Side-chain edits in a nanobody designed against a Burkholderia oxidoreductase

A site built largely from loops poses a mixed chemical problem: a binder must satisfy exposed backbone groups and scattered charges while covering small nonpolar patches. The site considered here belongs to an SDR family NAD(P)-dependent oxidoreductase from Burkholderia ubonensis, and the binder was a nanobody (VHH). Nothing was measured; all structures and effects on binding were predicted by a model.

Target sequence: MAPLVADLAVPEQVEAIVRTLAARFPTVDAIVNAAGGHVLRQSPPDAYADCLAGVARRWTDNFRKNTLSAVLLTEALLPHLRQPGGRIVFLSSIAAFRGSGVGCYGASKAALHPYTADLAKALGPKGVTVNTVAPGFVADTAFFGAALSDVQRKDKVAESLNGRAGTPDDIANTIGWLASPDALHVTGQVIQVNGGAERSR

Starting nanobody: QVQLVESGGGLVQAGGTLKLSCAASGSISNLDQMAWYRQAPGKQRELVASINSDDKTYYADSVKGRFTISKDNAENTLYLRMNSLKPEDTAVYYCKAIQIVGDTEYGYWGQGTQVTVSS

Backbone model:
């Protein structure tokens, strides 16, 4: 399976990869929007000035990375999505419910929640489901840049009611279920997968 | 929770050299980014240089080629070596660290150290 490389926040690049995809696979069964992350972890150490311009840049960069990218890919793939039977899944975060400390990341993920509701309303009559998965703390070295200390890990694990961090498989299993025929009556939902660290909203 | 203490500031003649230090109360290998900022009287605080956990660096255009940011994980210390100092470099210099824990970002600031460059 060959990857297609694009900046998903750039419409022309999204259009190009969708044209390539559609030439090989004219019908898409599921869209899983898993790209994203904290801007500071994955960008060069860029200057977020201690001023309003720096605030605007941090918010704009997070919105591009976590919100706009998912919207553009989804909108470009909609004409190719199987109807009935298509599936759309977004990834949010527990930070959408609790904040992310600086307010940028959590807000950018929370923006996907009303988009999920809007798409589910529009596509439900066409037999498509649209859902968002909101993970909690997931133990995955790729997501955190620097290694967490034992104290930091214990603190995050203590938030979960089942006494453990989530795994990538915990998230993938829920996504797989939502994309399956077994989840046909589940749509428009934000499903938290965090071992109970955040409950009911 | 991470405390940062700057040192090494002082008075120096134009063209001179200073080395600033920022000692952290804990391991800096766990920090996602560290940076030096400065604030001259009557101006906004500005980023001077930064270094991330992958040792990638950034320098403001006004200091590029003259200043070098570095860190020593064993000593838990961030450095700024300042060469070819100009009166325009006169400012209070602050150390900053950013740590991401799960989905939460935490920021820590030092108290600052004065650098004065005489003409």
């Amino acid at each position: 399976m060959a990857p297609l490389v694009a900046d998903l926040a750039v419409p022309e690049q999204v259009e190009a990869i969708v044209r390539t995809l559609a030439a090989r696979f004219p019908t898409v069964d599921a869209i899983v929007n898993a790209a994203g992350g904290h801007v500071l972890r994955q960008s060069p150490p860029d200057a977020y000035a201690d001023c309003l311009a720096g605030v605007a840049r941090r918010w704009t960069d997070n919105f591009r990375k976590n919100t706009l990218s998912a919207v553009l890919l989804t909108e470009a793939l909609l004409p190719h999505l199987r109807q009935p039977g298509g599936r759309i899944v977004f990834l949010s975060s527990i930070a959408a419910f609790r904040g992310s400390g600086v307010g940028c990341y959590g807000a950018s993920k929370a923006a996907l929640h009303p988009y999920t509701a809007d798409l589910a309303k529009a596509l439900g009559p066409k037999g498509v489901t649209v859902n968002t998965v909101a993970p909690g703390f997931v133990a995955d070295t790729a997501f955190f840049g620097a290694a967490l200390s034992d104290v930091q890990r214990k603190d995050k694990v203590a938030e979960s009611l089942n006494g453990r961090a989530g795994t990538p498989d915990d998230i993938a299993n829920t996504i797989g279920w939502l994309a399956s025929p077994d989840a046909l009556h589940v749509t428009g939902q934000v499903i938290q997968v965090n071992g109970g660290a955040e409950r009911s909203r | 929770q991470v405390q940062l203490v700057e040192s090494g500031g002082g008075l120096v003649q134009a063209g001179g050299t200073l080395k600033l230090s920022c000692a952290a109360s804990g391991s800096i290998s766990n920090l996602d980014q560290m940076a030096w900022y400065r604030q001259a009287p009557g101006k906004q605080r500005e980023l001077v240089a930064s270094i991330n956990s992958d040792d990638k660096t950034y320098y403001a255009d006004s200091v590029k080629g003259r200043f070098t940011i570095s860190k020593d994980n064993a000593e838990n210390t961030l450095y700024l070596r300042m060469n070819s100092l100009k009166p325009e470099d006169t400012a209070v210099y602050y150390c900053k660290a950013i740590q991401i824990v799960g989905d939460t970002e935490y920021g820590y600031w030092g108290q600052g150290t004065q650098v004065t460059v005489s003409s």

Residues are numbered sequentially along each chain, without an antibody scheme. In the starting model, the binder's CDR2 met target Pro45, and Asp32 in CDR1 formed a salt bridge with target Arg41. CDR3 lay against target His38, Leu40 and Arg41 and reached target Ser93, Ser100 and Gln152.

Step 1, S29P+T57D+D103T, was predicted to be severely damaging. Binder Asp103 in CDR3 had hydrogen-bonded to target Ser93, bonded through its backbone to target His38 and rested against target Tyr105. Binder Ser29 had made no lasting contact, and Thr57 had only grazed target Pro45. The variant could not be placed reliably. Loss of the aspartate was a plausible cause, although proline could also have distorted CDR1.

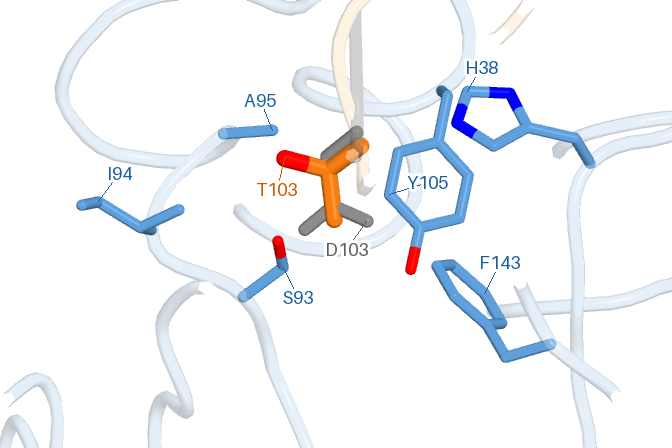
D103T is shown near target His38, Ser93 and Tyr105, with the old side chain in gray, the new one in orange and target residues in blue. In every panel, a dashed line is a polar contact in that particular model; the text counts only contacts that most of the models share.

Step 2, D103I+E105D, again made from the starting design, was far inferior by the score. Binder Glu105 had packed against and hydrogen-bonded to target His38 while pairing its backbone with target Ser100. No dependable complex emerged. An isoleucine side chain cannot hydrogen-bond and aspartate has less reach than glutamate, so either CDR3 edit could have contributed.

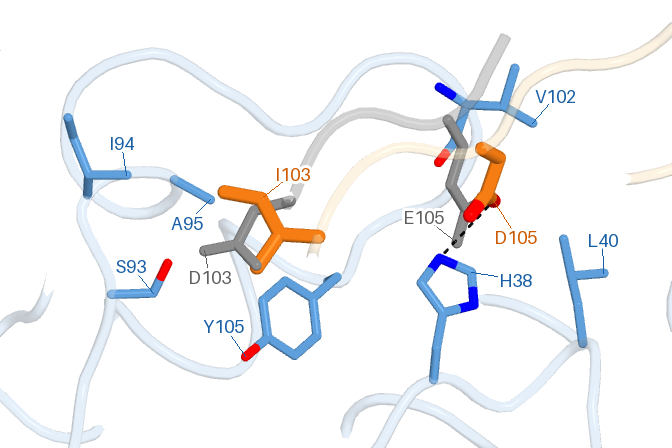
D103I+E105D is shown with target His38, Ser93, Val102 and Tyr105.

Step 3, S27G in CDR1, was predicted to be advantageous and gave the best design so far. Neither residue held a contact with the target, but hydrogen bonds appeared elsewhere, from binder Tyr37 to the backbone of target Asp50 and from binder Asn52 to that of target Ser43. Glycine permits more backbone conformations and may have let the binder settle differently.

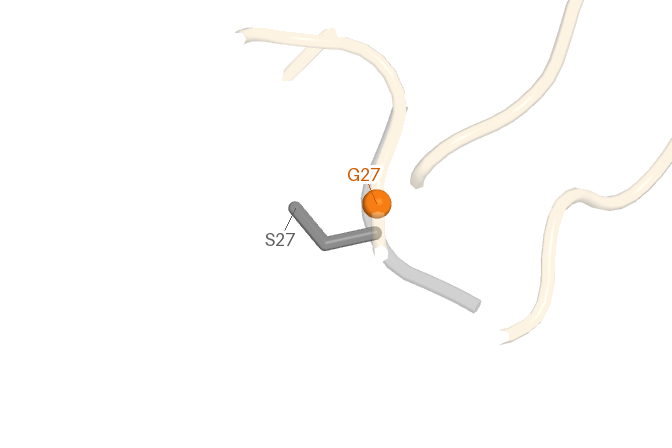
S27G is shown with no target residue near enough to draw.

Step 4, Y58V+D103T, made the design much less likely to bind, by the model. Binder Tyr58 in CDR2 had covered target Pro45 and Asp46, and binder Asp103 had engaged target Ser93 and Tyr105. The variant's position was uncertain. All three replacements of Asp103 had now accompanied large losses, but none was made alone, and here an aromatic ring was also removed.

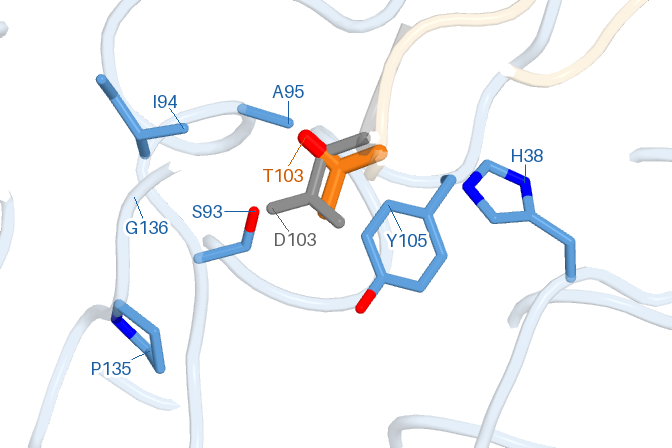
D103T is shown among target His38, Ser93, Ile94 and Tyr105.

Step 5, E105Y, was predicted to weaken binding. The binder's glutamate had hydrogen-bonded to target His38 and paired its backbone with target Ser100 and Val102. Tyrosine lay against target Tyr48, Gly101 and Val102 but retained only the Ser100 bond, and contacts made by binder Asn52, Lys56 and Gly102 also disappeared. The added packing apparently did not repay these losses.

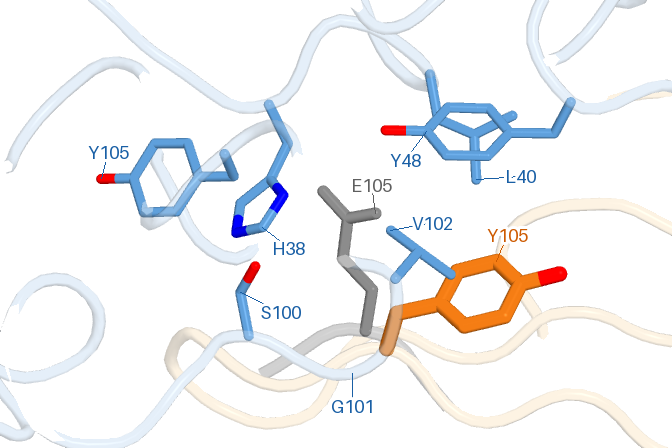
E105Y is shown with target His38, Tyr48, Ser100, Gly101 and Val102.

Step 6, S29I+D55G, was superior by the score, and both edits were carried forward with S27G. Neither position, in CDR1 and CDR2 respectively, engaged the target consistently before or after, so the contacts did not explain the gain.

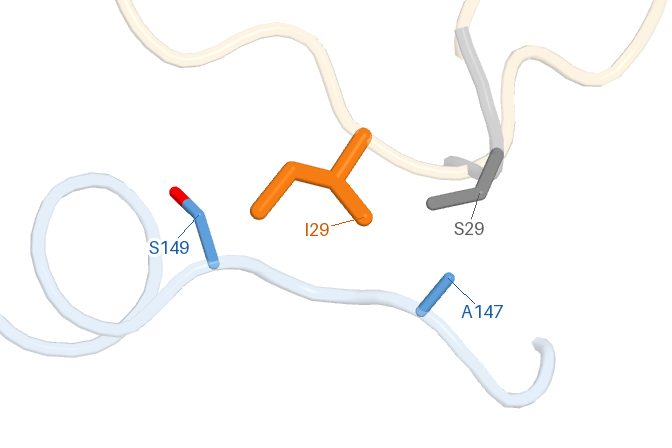
S29I is shown near target Ala147 and Ser149, with the old binder laid onto the new pose.

Step 7, I29S+N30S, was predicted to be tolerated, with essentially no change, and was not retained. Binder residue 29 still made no lasting contact. Binder Asn30 had rested on target Ala147, whereas serine only brushed target Ala147 and Gln152. This stretch of CDR1 seemed permissive, unless the two edits offset each other.

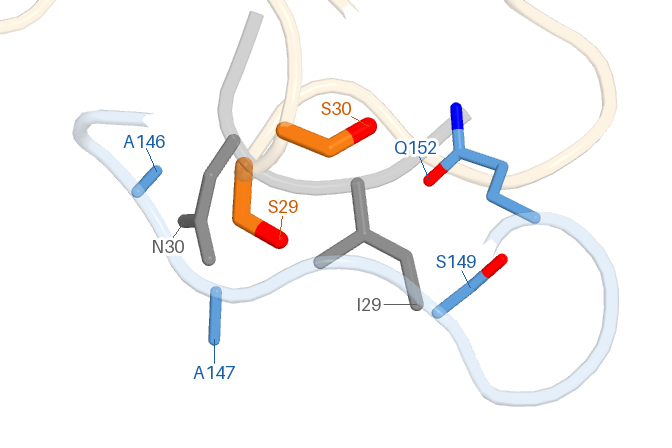
I29S+N30S is shown beside target Ala146, Ala147, Ser149 and Gln152.

Step 8, Y58F+E105D, was predicted to weaken binding greatly. Binder Phe58 still covered target Pro45 and Asp46. Binder Asp105 kept the backbone pairing with target Ser100 and hydrogen-bonded to target His38 and the backbone of Val102 and Gly103. Elsewhere, however, binder Gln33 left target Leu40, and binder Tyr37 and Gly102 lost their bonds to target Asp50 and His38, respectively. The shorter acid may have gained local contacts at the expense of the wider fit, although the missing tyrosine hydroxyl could also have mattered.

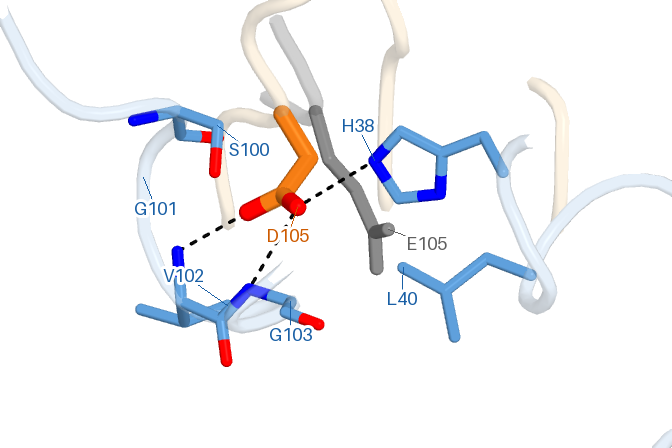
E105D is shown with target His38, Leu40 and the loop from Ser100 to Gly103.

Step 9, K56S+T57I+T104N, was predicted to strengthen binding, and all three edits entered the best design so far. Like their predecessors, binder Ser56 lay against target Pro45, binder Ile57 grazed it, and binder Asn104 in CDR3 rested on target Ser100. The new feature was packing between binder Ser50 and target Pro45. CDR2 may have closed more snugly around the proline, but no single edit could be credited.

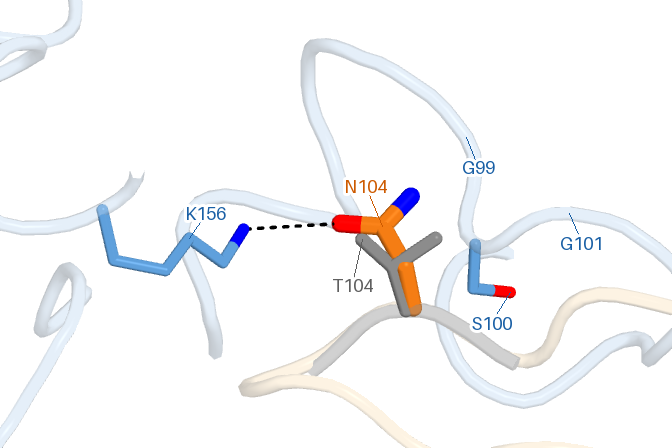
T104N is shown near target Gly99, Ser100, Gly101 and Lys156.

Step 10, I57L+G102E, was inferior by the score. Binder residue 57 remained at the edge of target Pro45. In CDR3, Glu102 preserved the glycine's backbone bond to target His38 and added contact with target Phe137. Placing a charge against that nonpolar ring, or losing glycine's flexibility, may have been costly, though the leucine's effect was not separated.

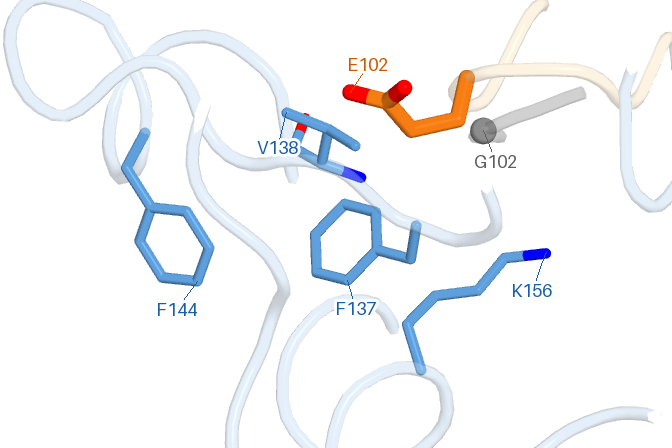
G102E is shown with target Phe137, Val138, Phe144 and Lys156.

Step 11, S50F+I100S+Y106V, was predicted to be highly damaging. Binder Ser50 had hydrogen-bonded to the backbone of target Pro45, binder Ile100 had nestled against target His38, Leu40 and Arg41, and binder Tyr106 had skimmed target Val102. The model found no convincing arrangement for the variant. Crowding at position 50 and lost nonpolar surface at position 100 were both reasonable explanations.

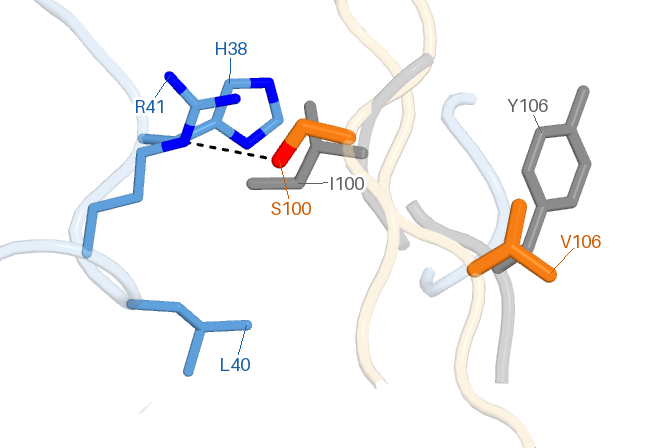
I100S+Y106V is shown with target His38, Leu40 and Arg41.

Step 12, N52D in CDR2, left the design far less likely to bind, by the model. Binder Asn52 had bonded to the backbone of target Ser43 and packed against target Pro45; with aspartate, the binder had no reliable placement. The two side chains are nearly the same size, but aspartate is charged and cannot donate a hydrogen bond. This suggested that the target loop favored a neutral donor.

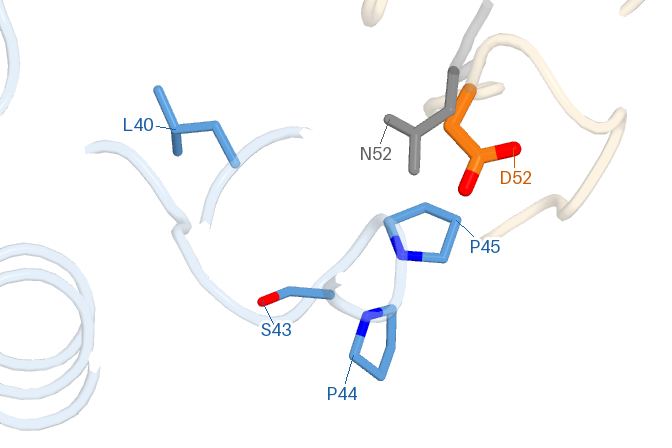
N52D is shown beside target Leu40, Ser43, Pro44 and Pro45.

Step 13, I100M, was predicted to weaken binding sharply. Binder Ile100 had fitted against target His38, Leu40 and Arg41, and the methionine variant gave no trustworthy complex. Methionine is also nonpolar but is longer, unbranched and more flexible, so shape appeared to matter here beyond hydrophobicity.

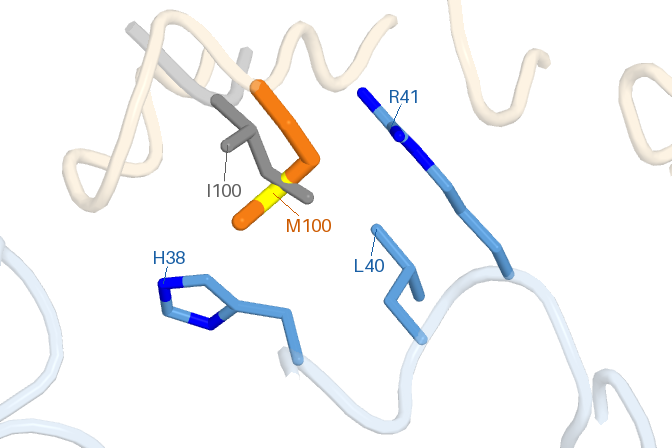
I100M is shown against target His38, Leu40 and Arg41.

Step 14, G27S+I100L, was inferior by the score. Binder Leu100 touched the same target residues as isoleucine, and the restored binder Ser27 grazed target Gln152. Binder Glu105 gained contacts with target His38, but binder Gln33 and Ser50 lost their packing on target Leu40 and Pro45, and binder Gln99 lost its bond to target Gln152. Because an advantageous edit was reversed at the same time, the decline could not be assigned to leucine.

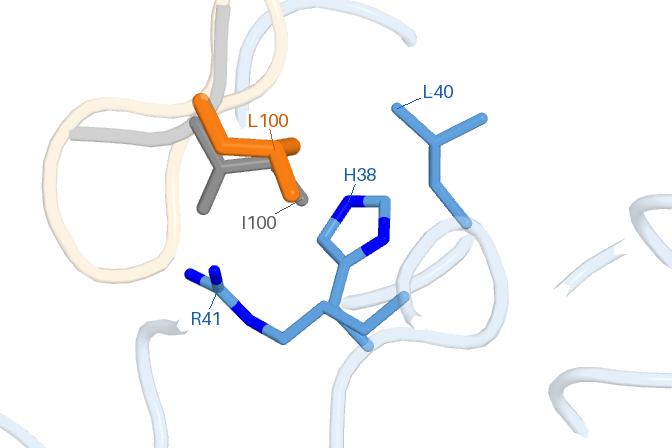
I100L is shown against target His38, Leu40 and Arg41.

Step 15, E105L, was predicted to be severely damaging. In the best design so far, binder Glu105 formed a salt bridge with target Arg58, paired its backbone with target Ser100 and Val102, and leaned on that valine. The leucine variant could not be positioned with confidence. Taken with the tyrosine and aspartate variants, this suggested that both the polar end and the reach of glutamate were useful.

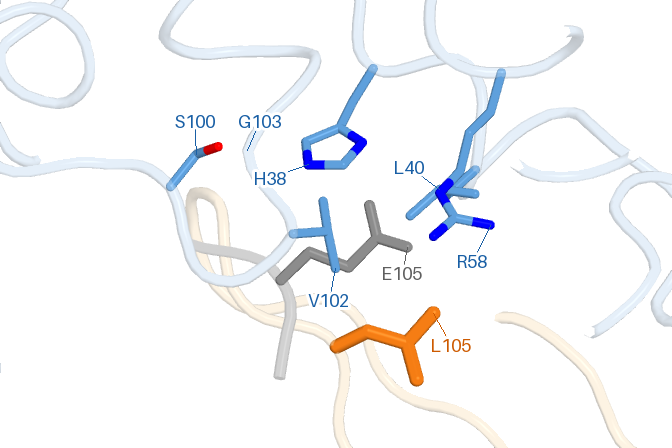
E105L is shown with target His38, Arg58, Ser100 and Val102.

Step 16, G102I+N104S+Y106L, all in CDR3, was far inferior by the score. Binder Ile102 kept the backbone bond to target His38 and reached target Phe137, binder Ser104 stayed on target Ser100, and binder Leu106 made only glancing contact. Packing was lost between binder Ser50, Val101 and Glu105 and target Pro45, Lys156 and Val102, respectively. As in step 10, a side chain at position 102 may have strained the loop, but it was not tested alone.

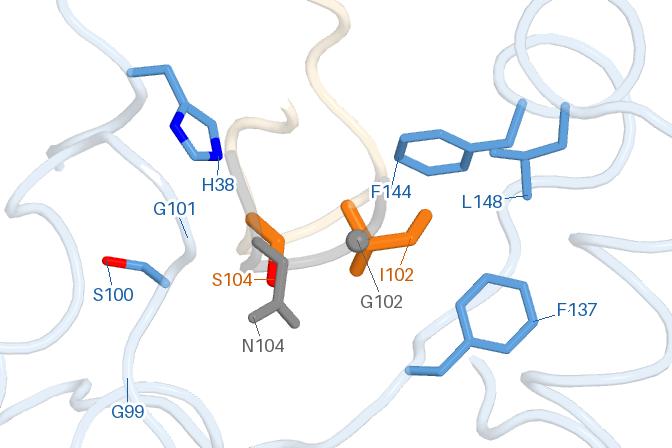
G102I+N104S is shown with target His38, Ser100, Phe137 and Leu148.

Step 17, N104L+G107Y, made the design less likely to bind, by the model. Binder Leu104 remained against target Ser100. Binder Gly107 had hardly met target Val102, whereas tyrosine packed against it and hydrogen-bonded to target Arg58. Both were partners of binder Glu105, which lost its backbone bond to the valine. The ring may have disturbed that pairing, although the leucine could have contributed.

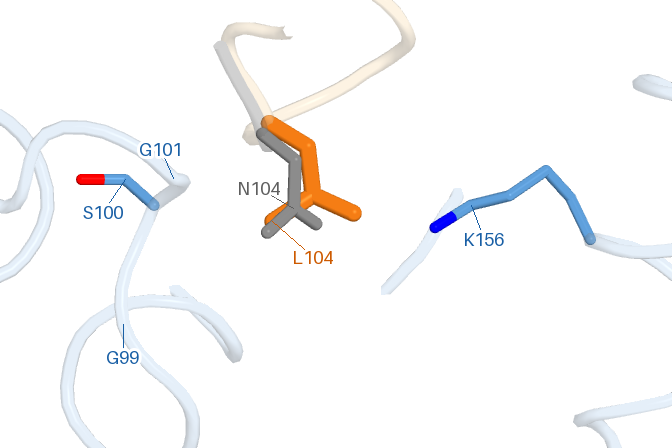
N104L is shown near target Gly99, Ser100, Gly101 and Lys156.

The best design overall came from step 9 and carried S27G+S29I+D55G+K56S+T57I+T104N. It was far superior to the start by the score, and its interface was predicted with confidence.

Final nanobody: QVQLVESGGGLVQAGGTLKLSCAASGGIINLDQMAWYRQAPGKQRELVASINSDGSIYYADSVKGRFTISKDNAENTLYLRMNSLKPEDTAVYYCKAIQIVGDNEYGYWGQGTQVTVSS

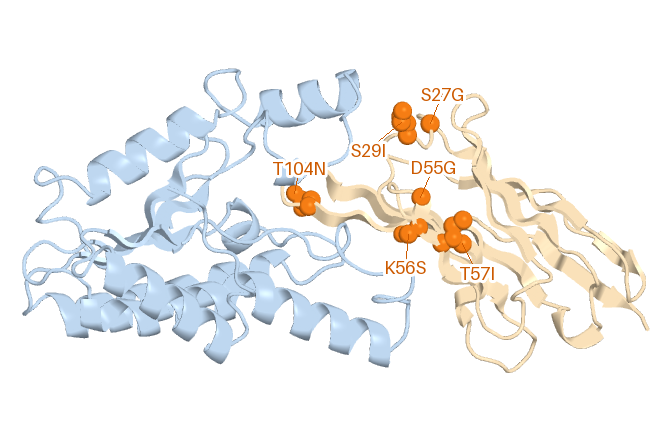
The whole final complex is shown with the target in pale blue, the binder in pale orange and side chains that differ from the start as orange spheres.

The predictions favored a binder that enclosed target Pro45 with CDR2 and laid CDR3 along the target's His38 and Ser100 loops. The clearest preferences, each supported by a single edit, were a neutral hydrogen-bond donor at binder Asn52, a branched nonpolar side chain at Ile100, a long acid at Glu105 and, away from the contacts, glycine at position 27. Combined edits gave less direct support for keeping the binder's small Ser50 and Gly102, aromatic Tyr58 and hydrogen-bonding Asp103. Gains came from edits around these contact residues that left them intact. The predictions disfavored an acid at binder position 52, methionine at 100, leucine or tyrosine at 105, and added CDR3 bulk that made new contacts at the cost of existing packing or backbone hydrogen bonds.